Changing a nanobody against a Bacteroidota DNA-binding protein

The target is a DNA-binding protein from Bacteroidota: MKQMKDKFFPDSNILLYLIREFQDKKEIAITLLEKSPVISIQVINENINVCHKKFKLPDDTMKTHIEVLFERCHVSQIHKETIEDAISVMVKYKFSYYDSLIIASALETKCKVLYSEDMQHKQNIEIAGKNGIRKLTFINPFL

The starting nanobody, numbered sequentially along the chain: EVQLVESGGGVVQPGGSLRLSCVASRIIFSTRAMAWYRQTPGNQRDWLATIFSKGAAFYADSVKGRFTVSRDNAKNTVYLQMNSLRPEDTALYYCRDYNDKYWGQGTLVTVSS

The two are predicted to dock like this:
Amino acid sequence: MKQMKDKFFPDSNILLYLIREFQDKKEIAITLLEKSPVISIQVINENINVCHKKFKLPDDTMKTHIEVLFERCHVSQIHKETIEDAISVMVKYKFSYYDSLIIASALETKCKVLYSEDMQHKQNIEIAGKNGIRKLTFINPFL
Amino acid sequence: EVQLVESGGGVVQPGGSLRLSCVASRIIFSTRAMAWYRQTPGNQRDWLATIFSKGAAFYADSVKGRFTVSRDNAKNTVYLQMNSLRPEDTALYYCRDYNDKYWGQGTLVTVSS
């Protein structure tokens, strides 16, 4: 059995597959959720916004989705330090601010992997932290 | 090892109802996401519904409004209530535990006049 202590962070789009009609991707998202991933309050906010504004889901479906995320994930908060780290990531790597905020949260929670469909598969990210260099690898879980 | 046993299948006329059961053993059932799938010959298993440990549930569009998934954590059982059944619902129905990726043996539902 593989070691299950390594932390990982699925991005907002990975989690939205829980409520979409892509069976293979939905199954992978559920499998990730069963392994107690780390996400941030920003991921929660982005999922709410997409469910409400873009997908126009019924309120009960949206509430159910968010309930599942809080139940199955460790949801980290965003602090001033998180925002400062996000700015550093954005400047160093040229990601959008909100992508940089997700990356900063994954780094601060000591995740080894960020699961994302849209970021460069197997790209490595580093920033300096209070306790040394923090590293993160982007993985597309659908490949 | 996880064991999943489906039951409740049978023959029913169009418009009828059936309630399927899936009893799980050797897991901490109260913490598990459980799902129902179905399969027709020569095809992949199609996802129908998932129910999370506290009862939150999602459904495929093809069954939304007709099927209801529920669970009884005291009995280690997940249920699928199937209403307004159609001939295209004829299939072998499976339950699944996502954490260990085990499948049950299936229970056959036949919808015919």
């Amino acid at each position: 059995m593989k070691q299950m202590k390594d932390k990982f962070f699925p991005d907002s789009n990975i989690l939205l597959y829980l409520i979409r009609e892509f069976q293979d991707k939905k199954e992978i998202a559920i499998t990730l959720l069963e392994k107690s991933p780390v996400i941030s309050i920003q991921v929660i906010n982005e999922n709410i916004n997409v469910c409400h504004k873009k997908f126009k889901l019924p309120d009960d479906t949206m509430k159910t989705h968010i309930e599942v995320l809080f139940e199955r994930c460790h949801v980290s908060q965003i602090h001033k330090e998180t925002i400062e780290d996000a700015i550093s990531v954005m400047v160093k790597y040229k990601f959008s601010y909100y992508d940089s905020l997700i990356i900063a949260s994954a780094l601060e929670t000591k995740c080894k992997v960020l699961y994302s469909e849209d970021m460069q598969h197997k790209q490595n990210i580093e920033i300096a932290g209070k306790n040394g260099i923090r590293k993160l690898t982007f993985i597309n879980p659908f490949l | 090892e996880v064991q999943l046993v489906e039951s409740g299948g049978g023959v029913v006329q169009p418009g009828g109802s059936l309630r399927l059961s899936c009893v799980a053993s050797r897991i901490i059932f109260s913490t598990r996401a459980m799902a129902w799938y179905r399969q027709t010959p020569g095809n992949q298993r199609d996802w129908l519904a998932t129910i999370f440990s506290k009862g939150a549930a999602f459904y495929a569009d093809s069954v939304k409004g007709r099927f209801t998934v529920s669970r009884d954590n005291a009995k280690n059982t997940v249920y699928l209530q199937m209403n307004s059944l159609r001939p295209e619902d004829t299939a072998l129905y499976y339950c699944r535990d996502y954490n260990d990726k085990y499948w049950g043996q299936g229970t056959l539902v036949t919808v015919s006049s």

All structures and binding outcomes here are computed rather than measured.

A57L on this target: a large predicted impairment. In the binder's CDR2, A57 only grazes target T64, and with leucine there the complex cannot be modelled reliably. There may be no room for a bigger side chain, though so faint a contact explains little. The starting design remains the running best.

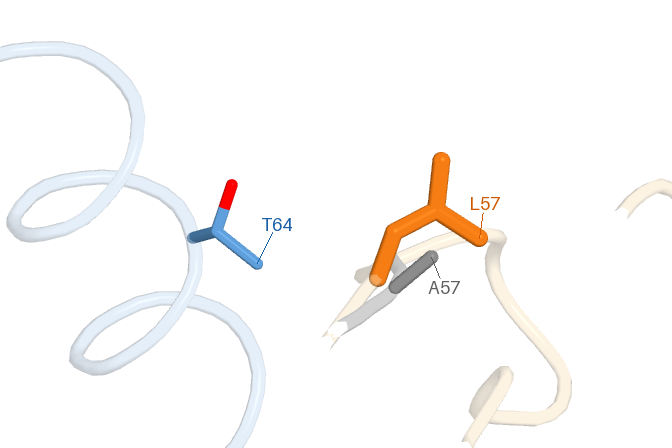
A57L overlaid on the earlier pose, with the old side chain gray, the new one orange and target T64 blue. Here and below, any dashes link polar atoms that lie close in one sampled model; only those that persist from model to model count as bonds in the text.

Computationally, the binder carrying F58R binds less well than the running best. F58, also in CDR2, lies against target I19, T64, H65 and V68, while the arginine mutant has no dependable pose. A charged group is probably costly to bury against this partly hydrophobic patch.

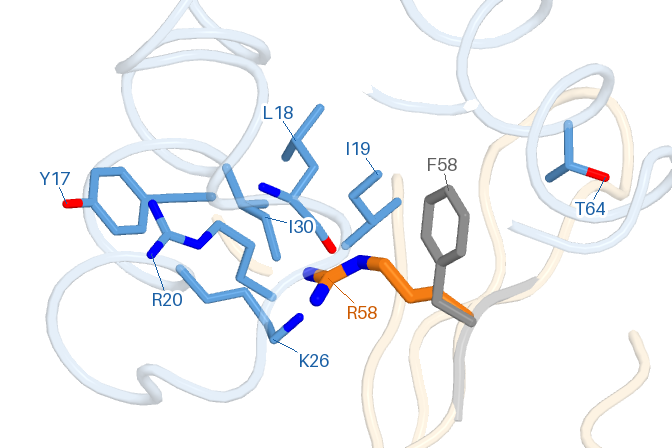
F58R overlaid on the earlier pose, with target residues including L18, I19 and T64.

The F58N mutant is expected to bind far more weakly than the running best. Its placement is uncertain too. Asparagine is small and polar, so it likely cannot replace the ring's contact with target I19 and V68. F58 stays.

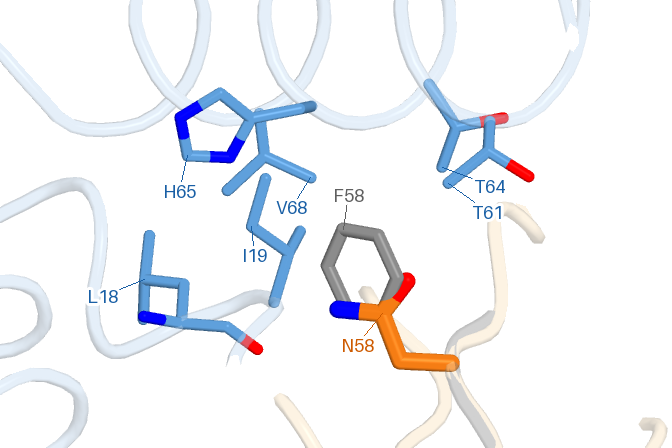
F58N overlaid on the earlier pose, near target I19, T64, H65 and V68.

For F58L, the predicted outcome is essentially unchanged affinity. Leucine trades the ring's partners for target L18. Elsewhere, binder Y37 loses its hydrogen bond and packing with target E27, and binder R45 its backbone hydrogen bond to target Q23. Set beside arginine and asparagine, this suggests that hydrophobicity matters more here than aromaticity. The change is not kept.

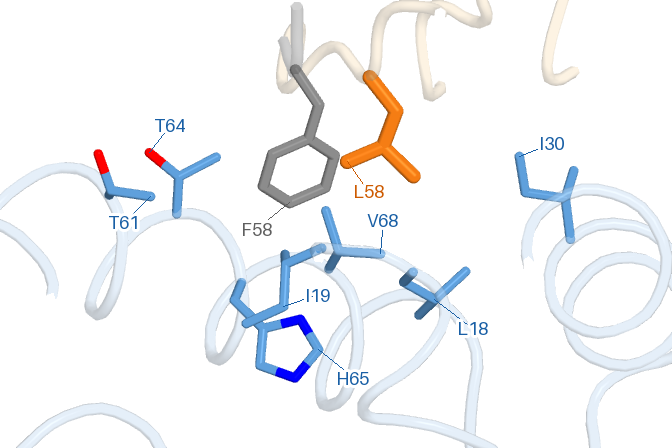
F58L with target L18, I19, T64, H65 and V68.

T50M on this target: a predicted impairment. T50 in CDR2 just brushes target I30. The methionine mutant cannot be placed with confidence, perhaps because the longer chain crowds the interface. Threonine stays.

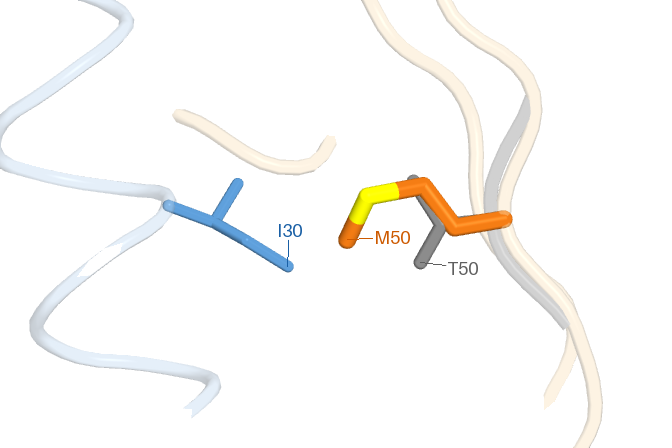
T50M overlaid on the earlier pose, beside target I30.

Computationally, the binder carrying N99W binds far less well than the running best. N99 in CDR3 makes only glancing contact with target E34, and tryptophan leaves no trustworthy complex. A bulky ring may fit badly there, but the contacts do not settle it.

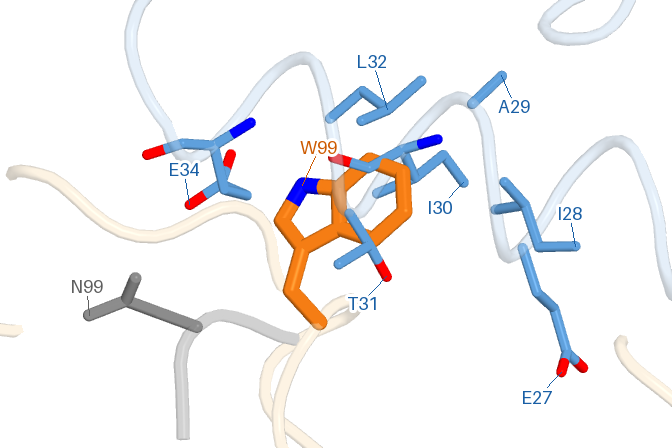
N99W overlaid on the earlier pose, with target residues including I30, T31 and E34.

The K54T mutant is expected to bind much more weakly than the running best. K54 in CDR2 rests against target E71, whereas the threonine mutant has no reliable binding mode. Lysine's reach and positive charge plausibly suit the glutamate, and threonine offers neither.

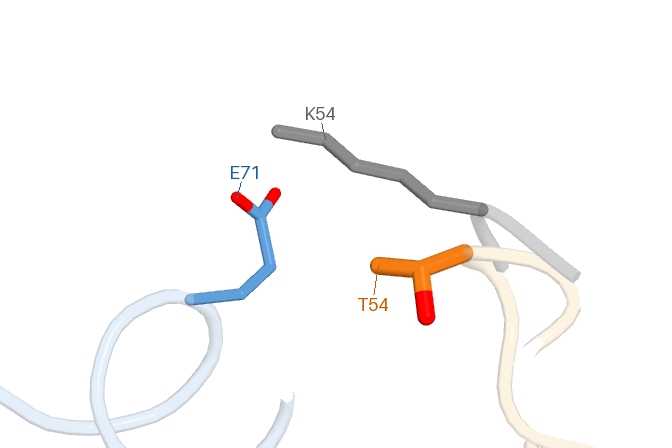
K54T with target E71.

For F52I, the predicted outcome is a large loss of affinity. F52 in CDR2 sits against target V68 and R72, and isoleucine yields no convincing pose. Hydrophobicity alone seems insufficient here: a flat ring can lie along an arginine in a way a branched chain cannot. F52 stays.

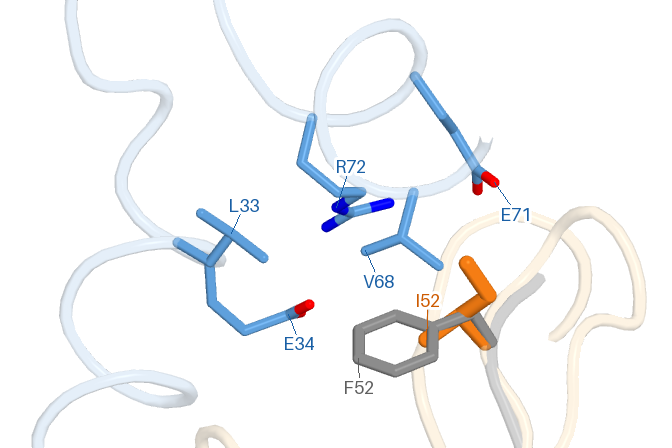
F52I overlaid on the earlier pose, near target L33, V68 and R72.

T31S on this target: a predicted wash. Either residue at this CDR1 position only skims target E34 and R72, so the methyl group appears dispensable. Binder A33 gains a backbone hydrogen bond to target E34, while binder D61 stops packing against target E21. The starting design is still the running best.

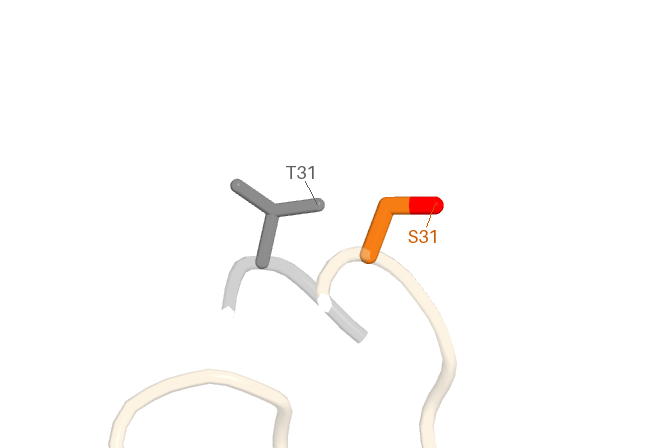
T31S, with no target residue close enough to draw.

Computationally, the binder carrying Y98I binds less well than the running best. Y98 in CDR3 leans on target I30, and with isoleucine the arrangement of the complex becomes doubtful. The shorter, branched chain probably covers this helix surface less well than a ring. The change is dropped.

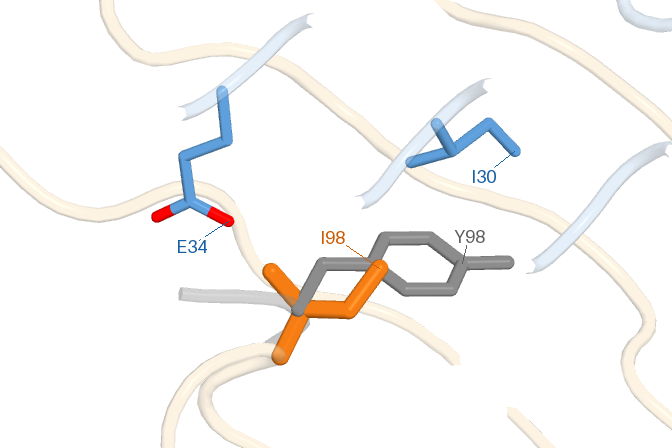
Y98I with target I30 and E34.

The A33T mutant is expected to bind more strongly than the running best. Alanine at this CDR1 position hardly reaches target E34, but threonine presses against it and hydrogen bonds through both backbone and side chain. A hydroxyl is a good partner for a carboxylate, which likely explains the gain. Binder S53 also gains a hydrogen bond to target R72, and binder K54 a backbone one to target E71, while binder D61 loses its backbone bond and packing with target E21. A33T is carried forward.

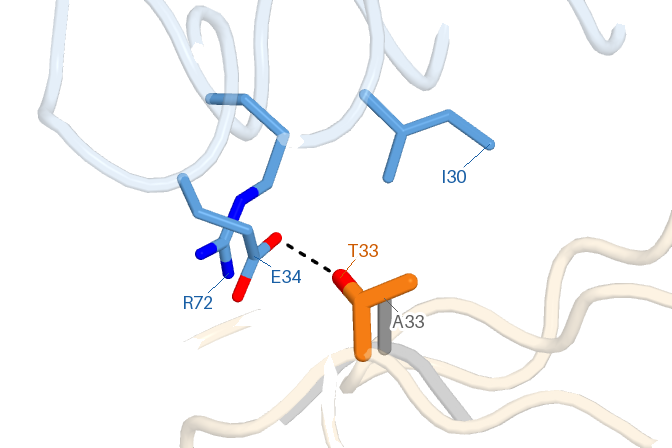
A33T with target I30, E34 and R72.

For S53G, the predicted outcome is a gain of affinity. Serine in CDR2 hydrogen bonds to target E71 and R72, while glycine makes just a backbone bond to E71, so the contacts alone do not explain the gain. Glycine may let the loop settle against the helix with less strain. S53G joins A33T in the running best.

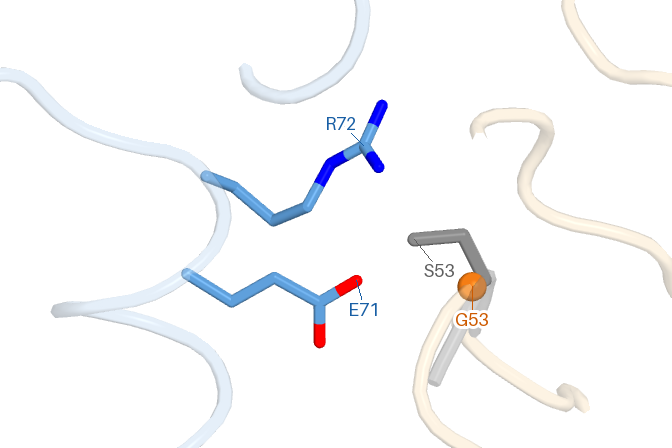
S53G with target E71 and R72.

Y98F on this target: a predicted improvement. Phenylalanine keeps tyrosine's contact with target I30 and also lies against target E27. Together with the isoleucine result, this suggests that the ring is the useful part, and that the hydroxyl may be awkward to bury. Y98F is kept.

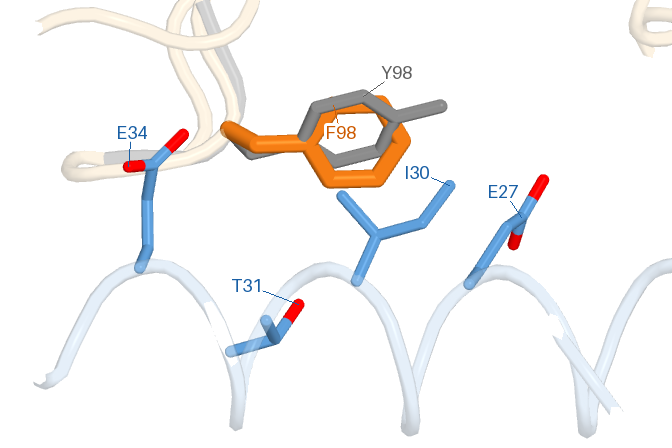
Y98F with target E27, I30, T31 and E34.

Computationally, the binder carrying A56P, F58L and N99G together binds better than the running best. A56 in CDR2 only grazes target T64, E67 and V68, whereas proline fits against E67, V68 and E71 and may also stiffen the loop. Binder L58 again exchanges the ring's partners for target L18, and G99, like the asparagine it replaces, scarcely meets target E34. The added packing is a plausible contributor, but F58L was tested alone only in the starting design and the others never were, so no single change can take the credit. All three are carried forward.

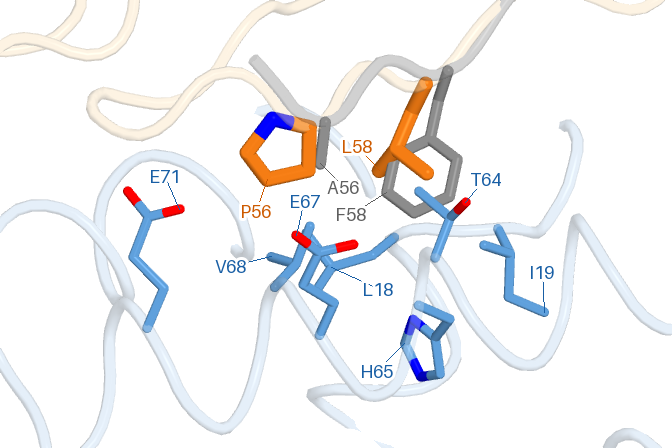
F58L and A56P with target residues including L18, E67, V68 and E71.

The K54Y mutant is expected to bind far more weakly than the running best. Lysine lies against target E71 and makes a backbone hydrogen bond to it, while the tyrosine mutant cannot be placed reliably. Since both a small and a large neutral residue fare badly, the positive charge on a flexible chain probably matters. K54 stays.

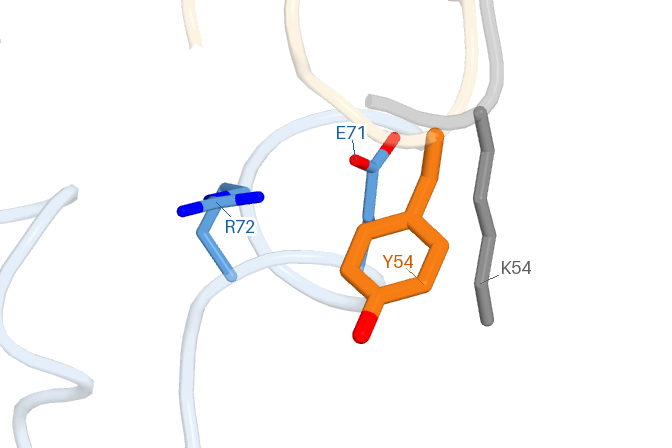
K54Y overlaid on the earlier pose, near target E71 and R72.

The best design overall carries A33T, S53G, A56P, F58L, Y98F and N99G, and is predicted to bind far better than the start, with a confidently modelled interface: EVQLVESGGGVVQPGGSLRLSCVASRIIFSTRTMAWYRQTPGNQRDWLATIFGKGPALYADSVKGRFTVSRDNAKNTVYLQMNSLRPEDTALYYCRDFGDKYWGQGTLVTVSS

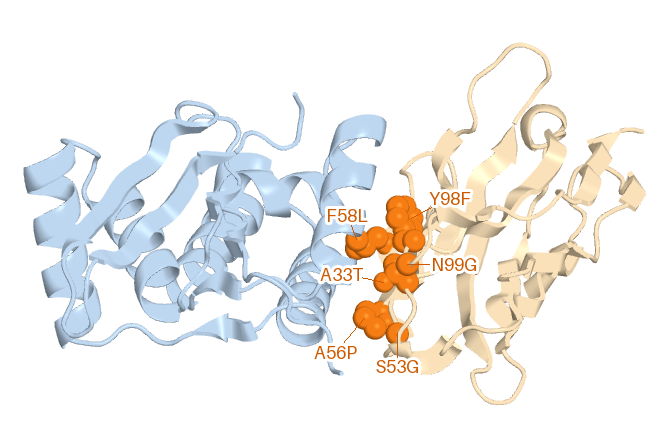
The final complex, with the target pale blue, the binder pale orange and the side chains that differ from the start as orange spheres.

Against this target, the predictions favor a CDR2 that fits closely along the helix bearing E67, V68, E71 and R72. On the binder, that means an aromatic ring at 52, glycine at 53, lysine at 54 and, on the evidence of a combined change, proline at 56. Position 58 needs a hydrophobic residue, phenylalanine or leucine, near target L18 and I19. Along the target surface from E27 to E34, the models prefer binder threonine at 33 to hydrogen bond with E34, and phenylalanine at 98 to cover E27 and I30. Binder Y37 and R96 also engage target E27, and binder R45 and W47 hold target Q23, though none of these was varied.

The predictions argue against the bulkier residues tried at binder positions 50, 57 and 99, where a light contact need not mean spare room. They also disfavor polar or charged residues at 58, isoleucine in place of the rings at 52 and 98, and neutral replacements for K54.